Q: The target is an HPt domain-containing protein from a Nitrospinaceae bacterium: MDLQDGKCNRQRIVVNIDPDLEELIPGYLGNRLKDIQNAQALLSTGDFESIQRMGHTMKGSGGGYGFDFISAIGLALEEDAKEKNVKNIQASLNSLCDFLERVQVVYK

The starting binder is a nanobody: QVQLVESGGGLVQAGGSLRLSCAASGFTSSLRFVAWYRQAPGKEREWVAAIVTKSGEAKYADSVKGRFTISRDNAKNTVYLQMNSLKPEDTAVYYCYVINGSIYWGQGTQVTVSA

The two are predicted to dock like this:
Amino acid sequence: MDLQDGKCNRQRIVVNIDPDLEELIPGYLGNRLKDIQNAQALLSTGDFESIQRMGHTMKGSGGGYGFDFISAIGLALEEDAKEKNVKNIQASLNSLCDFLERVQVVYK
Amino acid sequence: QVQLVESGGGLVQAGGSLRLSCAASGFTSSLRFVAWYRQAPGKEREWVAAIVTKSGEAKYADSVKGRFTISRDNAKNTVYLQMNSLKPEDTAVYYCYVINGSIYWGQGTQVTVSA
């Protein structure tokens, strides 16, 4: 199955999370979906500074919740916003969306 | 045409090292964000490491911190994963993942770590 073509869209991405965080995880991930929506609105108005702050916050929070990939996306988003690179911002948001659709959280 | 080619996989004894490469072609610009994922037999795919190639800043999954290093050669449009102190549980197909306008996956390279 070649995921580059989008023909298989159900390959799961597993993330192992400390059970002590279980009650917090749905809210944390739900807020990332809201971040995607908010970033689209910020792009439409050219508010790169707010997108940069969003990226910075995401970079700083992901690791603490067990989502190092989200921290990596936050880093990319922060740098893209500094460059005012709309195309790259959108690509980072698409990647975050794809991750959220595929993530399978395992508490252990 | 855009292509990602992983290489450097193979069979290695526990404690050994391998260096994976992800070479990109057909992109109109330098790579920007590159990650490695891996998928062990019978398991779901999991993230391993990522690098933002302009700054060189990297992030790692806890399971590989201190053992794996991701790096880049922007002139060659290539990203590397240096894997040291390999363990049998590192056995997996390793996939390159690129964000550059769209999302691209490589076809994978097999890493097998024997006890």

How does it sit on the target?

A: The structures and binding effects described here are all computed, not measured. Numbering runs sequentially along each chain. The binder's CDR1 sets F33 against target F69, A72, I73 and A76. CDR2 lies by target L75 and E79, and CDR3 by A91 and S95, all on helices. The framework contributes too: Y37 and W47 touch target F69, and R45 pairs its backbone with target R12 and V14.

Q: CDR2's E57 touches target L75, near the like-charged E79. Is E57M predicted to bind more poorly, as my colleague thinks?

A: Yes. No reliable pose emerges, so the loss, despite removing a possible repulsion, is unexplained.

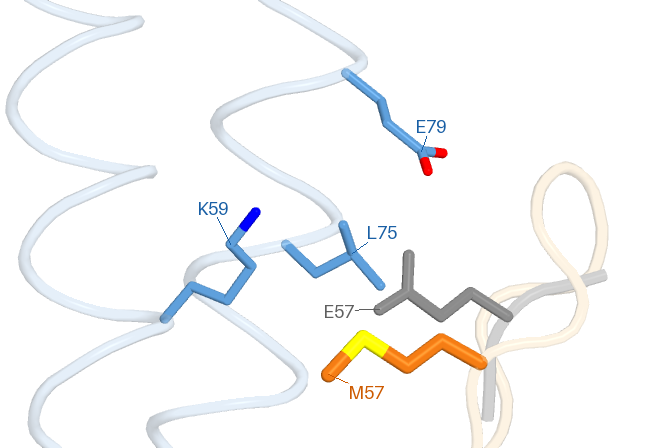
E57M, with the old side chain gray, the new one orange, and target K59, L75 and E79 blue. Each close-up shows one of several predicted models, with close polar atoms joined by dashes; the description keeps to bonds found in a majority of the models.

Q: CDR3's Y97 hydrogen-bonds to target S95. Is Y97S expected to keep, gain or lose binding?

A: Likely to lose it, and its placement is uncertain. Serine keeps a hydroxyl but probably lacks the reach.

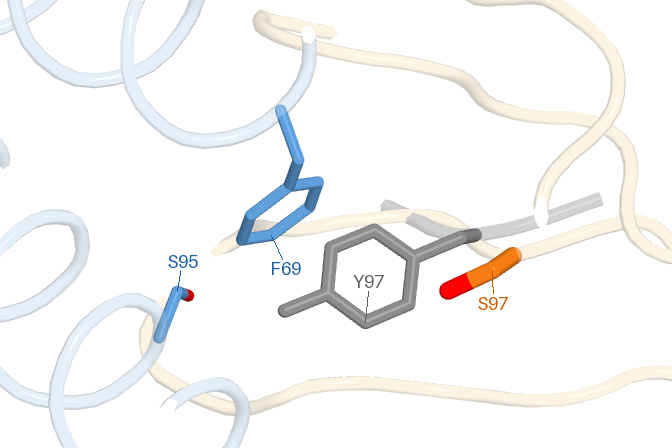
Y97S beside target F69 and S95.

Q: Y97Q/G101H changes that same S95 partner and a CDR3 glycine grazing target K87, N88 and A91. Briefly, the effect?

A: It impairs predicted binding. There is no dependable pose, and neither substitution can be blamed alone.

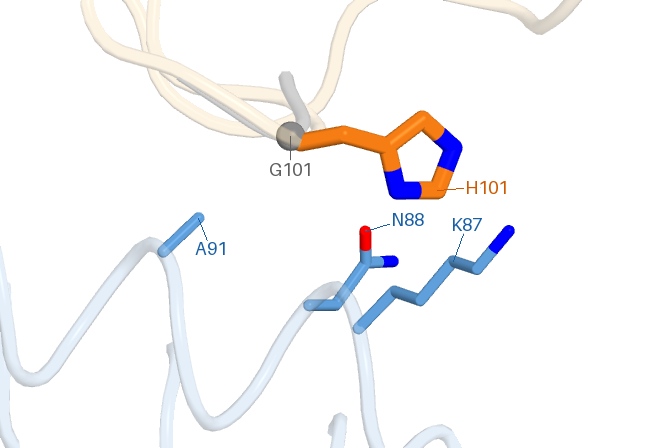
G101H beside target K87, N88 and A91.

Q: Does Y97K, putting lysine where tyrosine bonds to target S95, improve or worsen binding?

A: It is predicted to worsen it, leaving the pose unresolved. Length alone apparently cannot replace the ring and its hydroxyl.

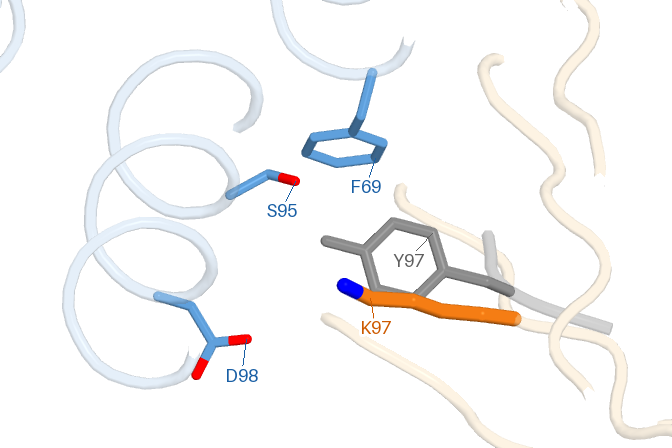
Y97K beside target F69, S95 and D98.

Q: CDR1's R32 forms a salt bridge with target D80, touches N88 and hydrogen-bonds to S92. Does R32K hold the target more firmly?

A: No, less firmly, by prediction. Its contacts are uncertain, but lysine may lack arginine's spread of hydrogen-bond donors. The starting design remains the baseline.

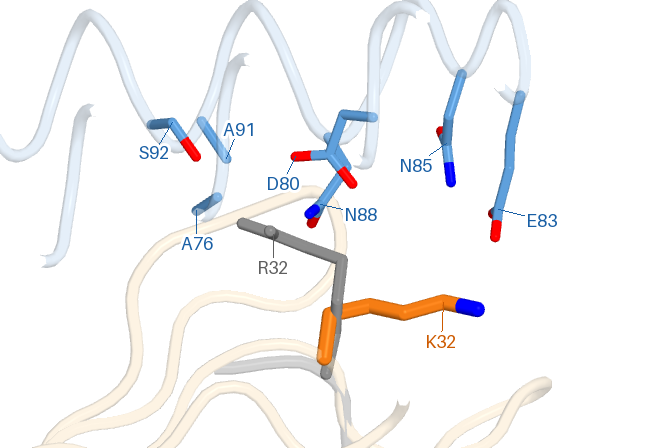
R32K beside target D80, N88 and S92.

Q: CDR2's V52 rests against target L75, A76 and E79. My colleague expects V52P to bind more poorly. Is that so?

A: No, predicted binding is stronger, and this becomes the baseline. Proline meets target A72, L75 and A76. Binder T53 gains target L75 and E79, and binder Y97 reaches F69, though binder S55 loses its hydrogen bond to E79. The rigid ring may settle the loop against the helix.

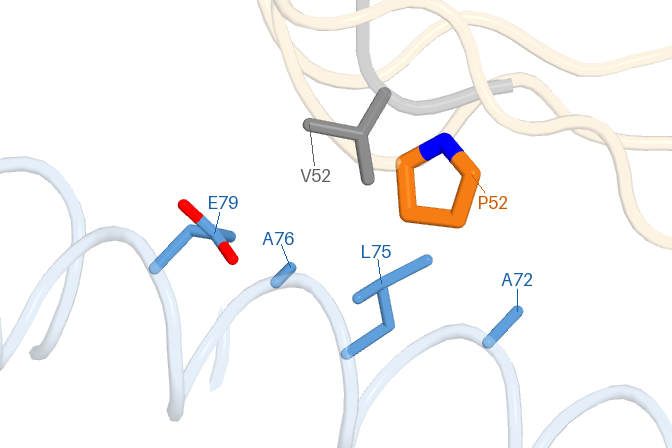
V52P beside target A72, L75, A76 and E79.

Q: Binder F33 covers target F69, A72, I73 and A76, while Y97 contacts target F69 and S95. Should F33L/Y97R keep, gain or lose binding?

A: A large loss is expected, with no trustworthy pose. Removing both rings may uncover the nonpolar patch, but their shares cannot be separated.

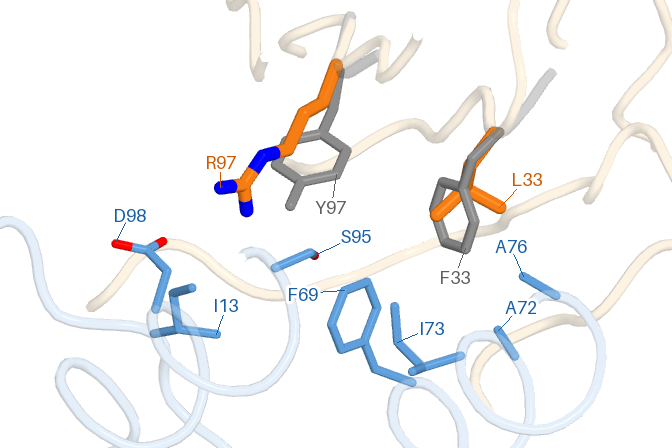
F33L/Y97R laid onto the earlier design's pose, beside target F69, I73 and S95.

Q: The binder's K59, in CDR2, touches target A72. Briefly, K59F and binding?

A: A large predicted improvement, which is carried forward. The ring lies against the target's own K59, S71, A72 and L75, and binder E57 gains a salt bridge to target K59. Broader packing and removal of a positive charge near that lysine probably both help.

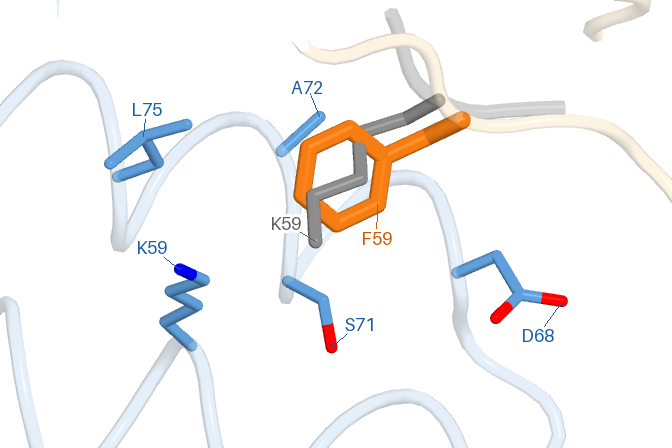
Binder K59F beside target K59, S71, A72 and L75.

Q: Binder R32 now bridges to target D80 and E83 and touches N88. Does R32Y improve or worsen binding?

A: It worsens computed binding. Tyrosine hydrogen-bonds to target D80 and the A76 backbone and still touches N88, but that seems a poor trade for the salt bridges.

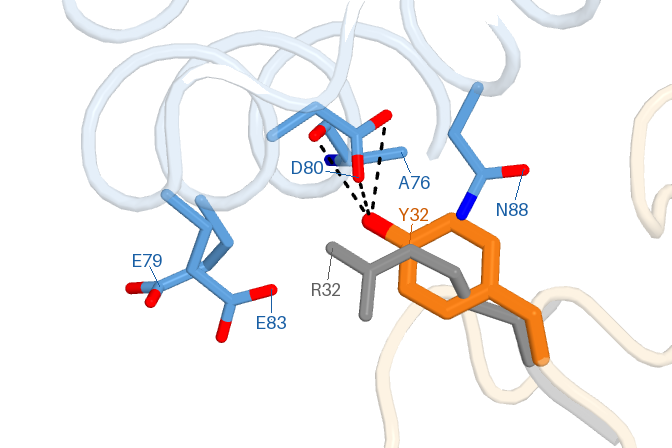
R32Y beside target A76, D80, E83 and N88.

Q: In CDR3, Y97 bonds to target S95, and N100 just brushes target N88. Does Y97R/N100D bind more firmly than the baseline?

A: No, far less firmly in the predictions. Arginine only grazes target S95, aspartate still brushes N88, and binder I103 loses its S95 contact. A looser fit on that helix may explain it, though neither substitution is isolated.

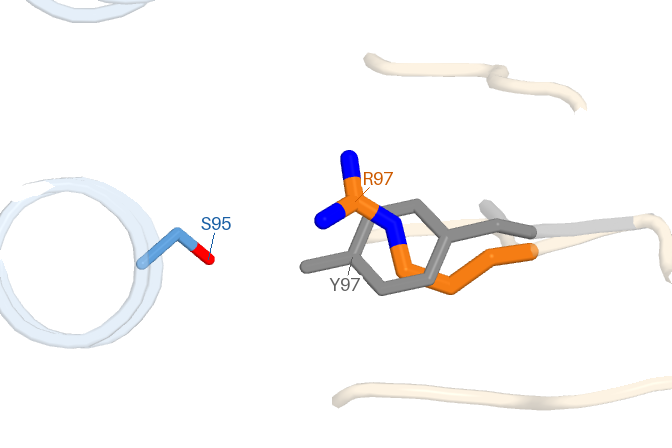
Y97R beside target S95, with the old binder laid onto the new pose.

Q: Binder F59 contacts target K59, S71, A72 and L75. Is F59M weaker, as my colleague suspects?

A: Yes, it is predicted to be. Methionine keeps only S71 and A72, and salt bridges from binder E57 to target K59 and binder K65 to target D68 disappear. A flexible chain probably covers this surface less well.

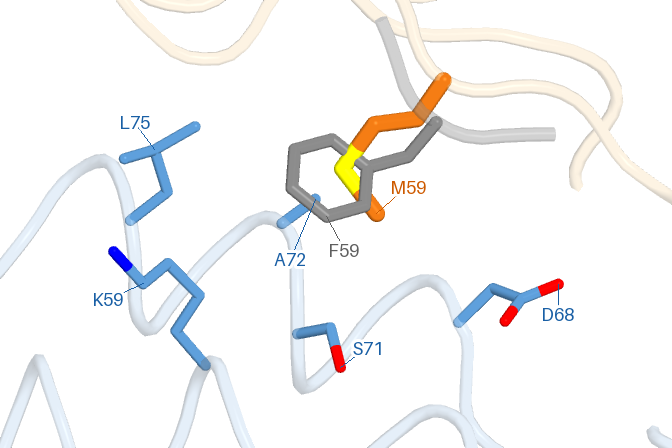
F59M beside target K59, S71, A72 and L75.

Q: Is F59V, replacing that same ring, expected to keep, gain or lose binding?

A: Likely to lose a great deal. Valine reaches only target A72, and binder E57 loses its salt bridge. It appears too short for the site.

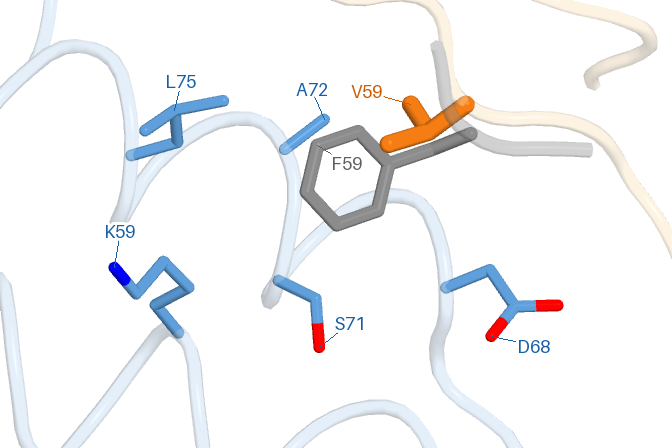
F59V beside target K59, S71, A72 and L75.

Q: CDR2's A58 has no lasting target contact, and the backbone of binder G101 hydrogen-bonds to target N88. Briefly, A58T/G101Q?

A: It improves predicted binding and becomes the baseline. Glutamine leans on target K87 in place of the N88 bond, while threonine makes no consistent contact. The K87 contact may help, but an indirect effect of threonine is also possible.

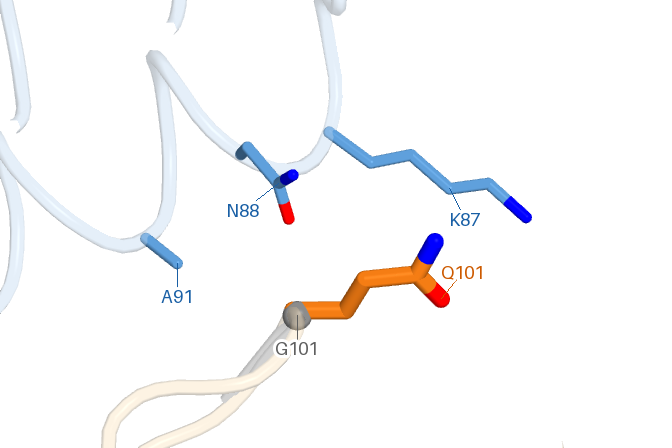
G101Q beside target K87, N88 and A91.

Q: Does Q101H, changing that partner of target K87, improve or worsen binding?

A: Neither; the prediction looks neutral, so glutamine stays. Histidine also touches K87, suggesting that either side chain serves.

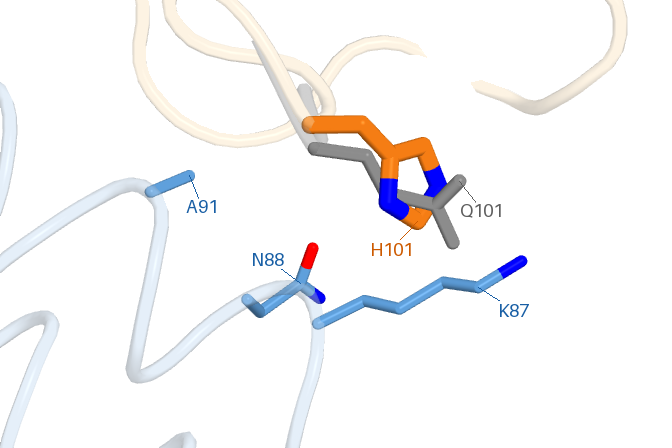
Q101H beside target K87, N88 and A91.

Q: F59Y adds a hydroxyl to the ring lying on target K59, S71, A72 and L75. Is the target held more firmly?

A: No, about as firmly, as modelled, and phenylalanine stays. Tyrosine keeps S71, A72 and L75, but target K59 loses both the ring contact and its bridge to binder E57. Aromatic packing may therefore matter more than that bridge.

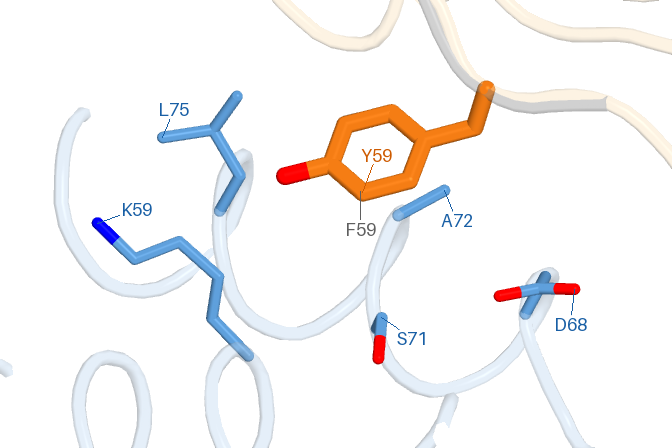
F59Y beside target K59, S71, A72 and L75.

Q: Binder F33 sits on target F69, A72, I73 and A76. Does F33D bind more poorly, as my colleague thinks?

A: Yes, far more poorly, by prediction. Aspartate gives up that packing and lies near the like-charged target D80, while binder Y37 loses target I13 and F69. A charge probably suits this nonpolar patch badly.

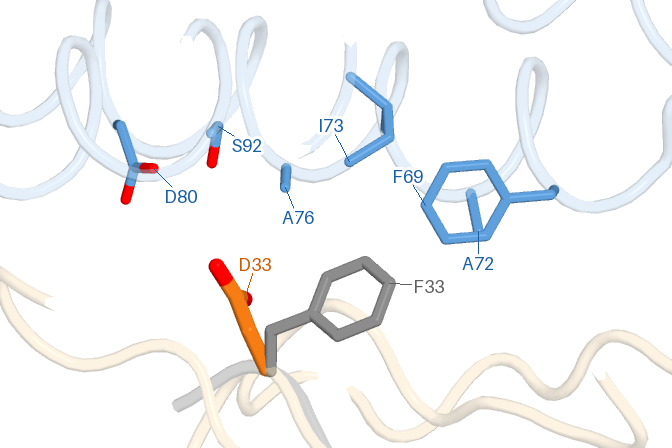
F33D beside target F69, A72, I73, A76 and D80.

Q: F59K returns lysine to where the ring spans target K59, S71, A72 and L75. Should it keep, gain or lose binding?

A: A heavy loss is predicted. Lysine touches only A72, and binder E57 loses its bridge, which again points to the ring's broad coverage.

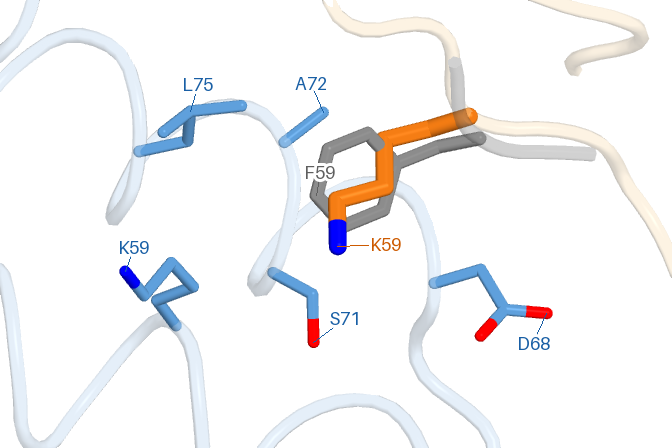
Binder F59K beside target K59, S71, A72 and L75.

Q: Binder Y97 contacts target F69 and S95, and N100 skims target N88. Briefly, Y97I/N100D?

A: It impairs predicted binding. Isoleucine finds no stable contact, aspartate grazes target A91, and binder Y37 and I99 lose target F69 and A91 respectively. Losing tyrosine is a plausible cause, though N100D may contribute.

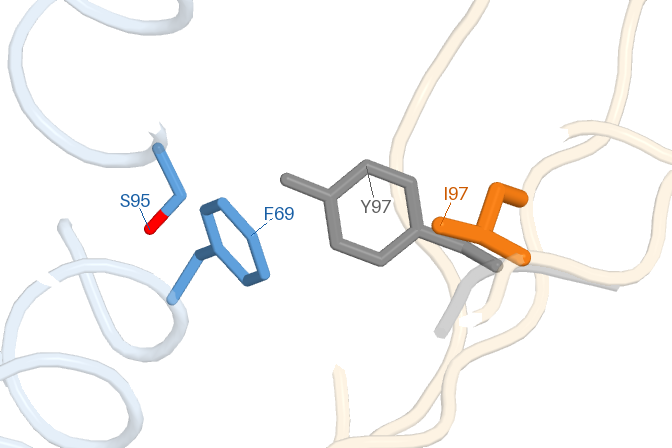
Y97I beside target F69 and S95.

Q: Which design comes out best?

A: The one carrying V52P/A58T/K59F/G101Q. It has a confidently modelled interface and is predicted to bind far better than the start: QVQLVESGGGLVQAGGSLRLSCAASGFTSSLRFVAWYRQAPGKEREWVAAIPTKSGETFYADSVKGRFTISRDNAKNTVYLQMNSLKPEDTAVYYCYVINQSIYWGQGTQVTVSA

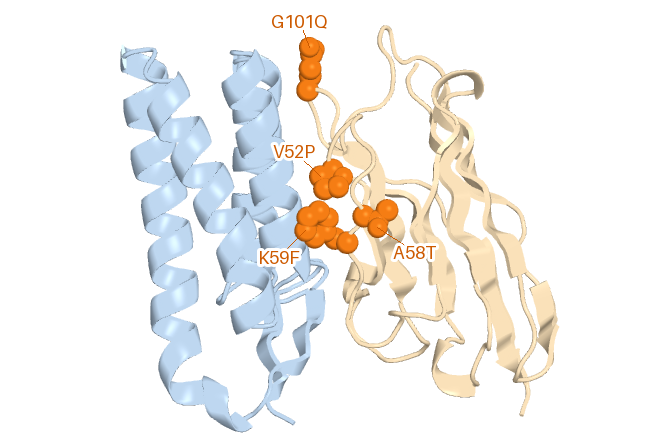
The final complex, with the target pale blue, the binder pale orange, and the V52P/A58T/K59F/G101Q side chains as orange spheres.

Q: What does this target want from a binder?

A: The predictions favor aromatic rings along its helices: binder F33 over target F69, A72, I73 and A76; phenylalanine or tyrosine at binder position 59 over target S71, A72 and L75; and binder Y97 bonding to target S95. Around these, they favor arginine at binder position 32 facing target D80, proline at 52, and T58 together with glutamine or histidine at 101. The framework contacts through Y37, R45 and W47 persist, although no variant tests them.

They disfavor nonaromatic replacements at binder position 59, aspartate at 33, methionine at 57, and even lysine at 32. Every variant that replaces Y97 is predicted to bind worse, so keeping just a hydroxyl or a long side chain there appears insufficient.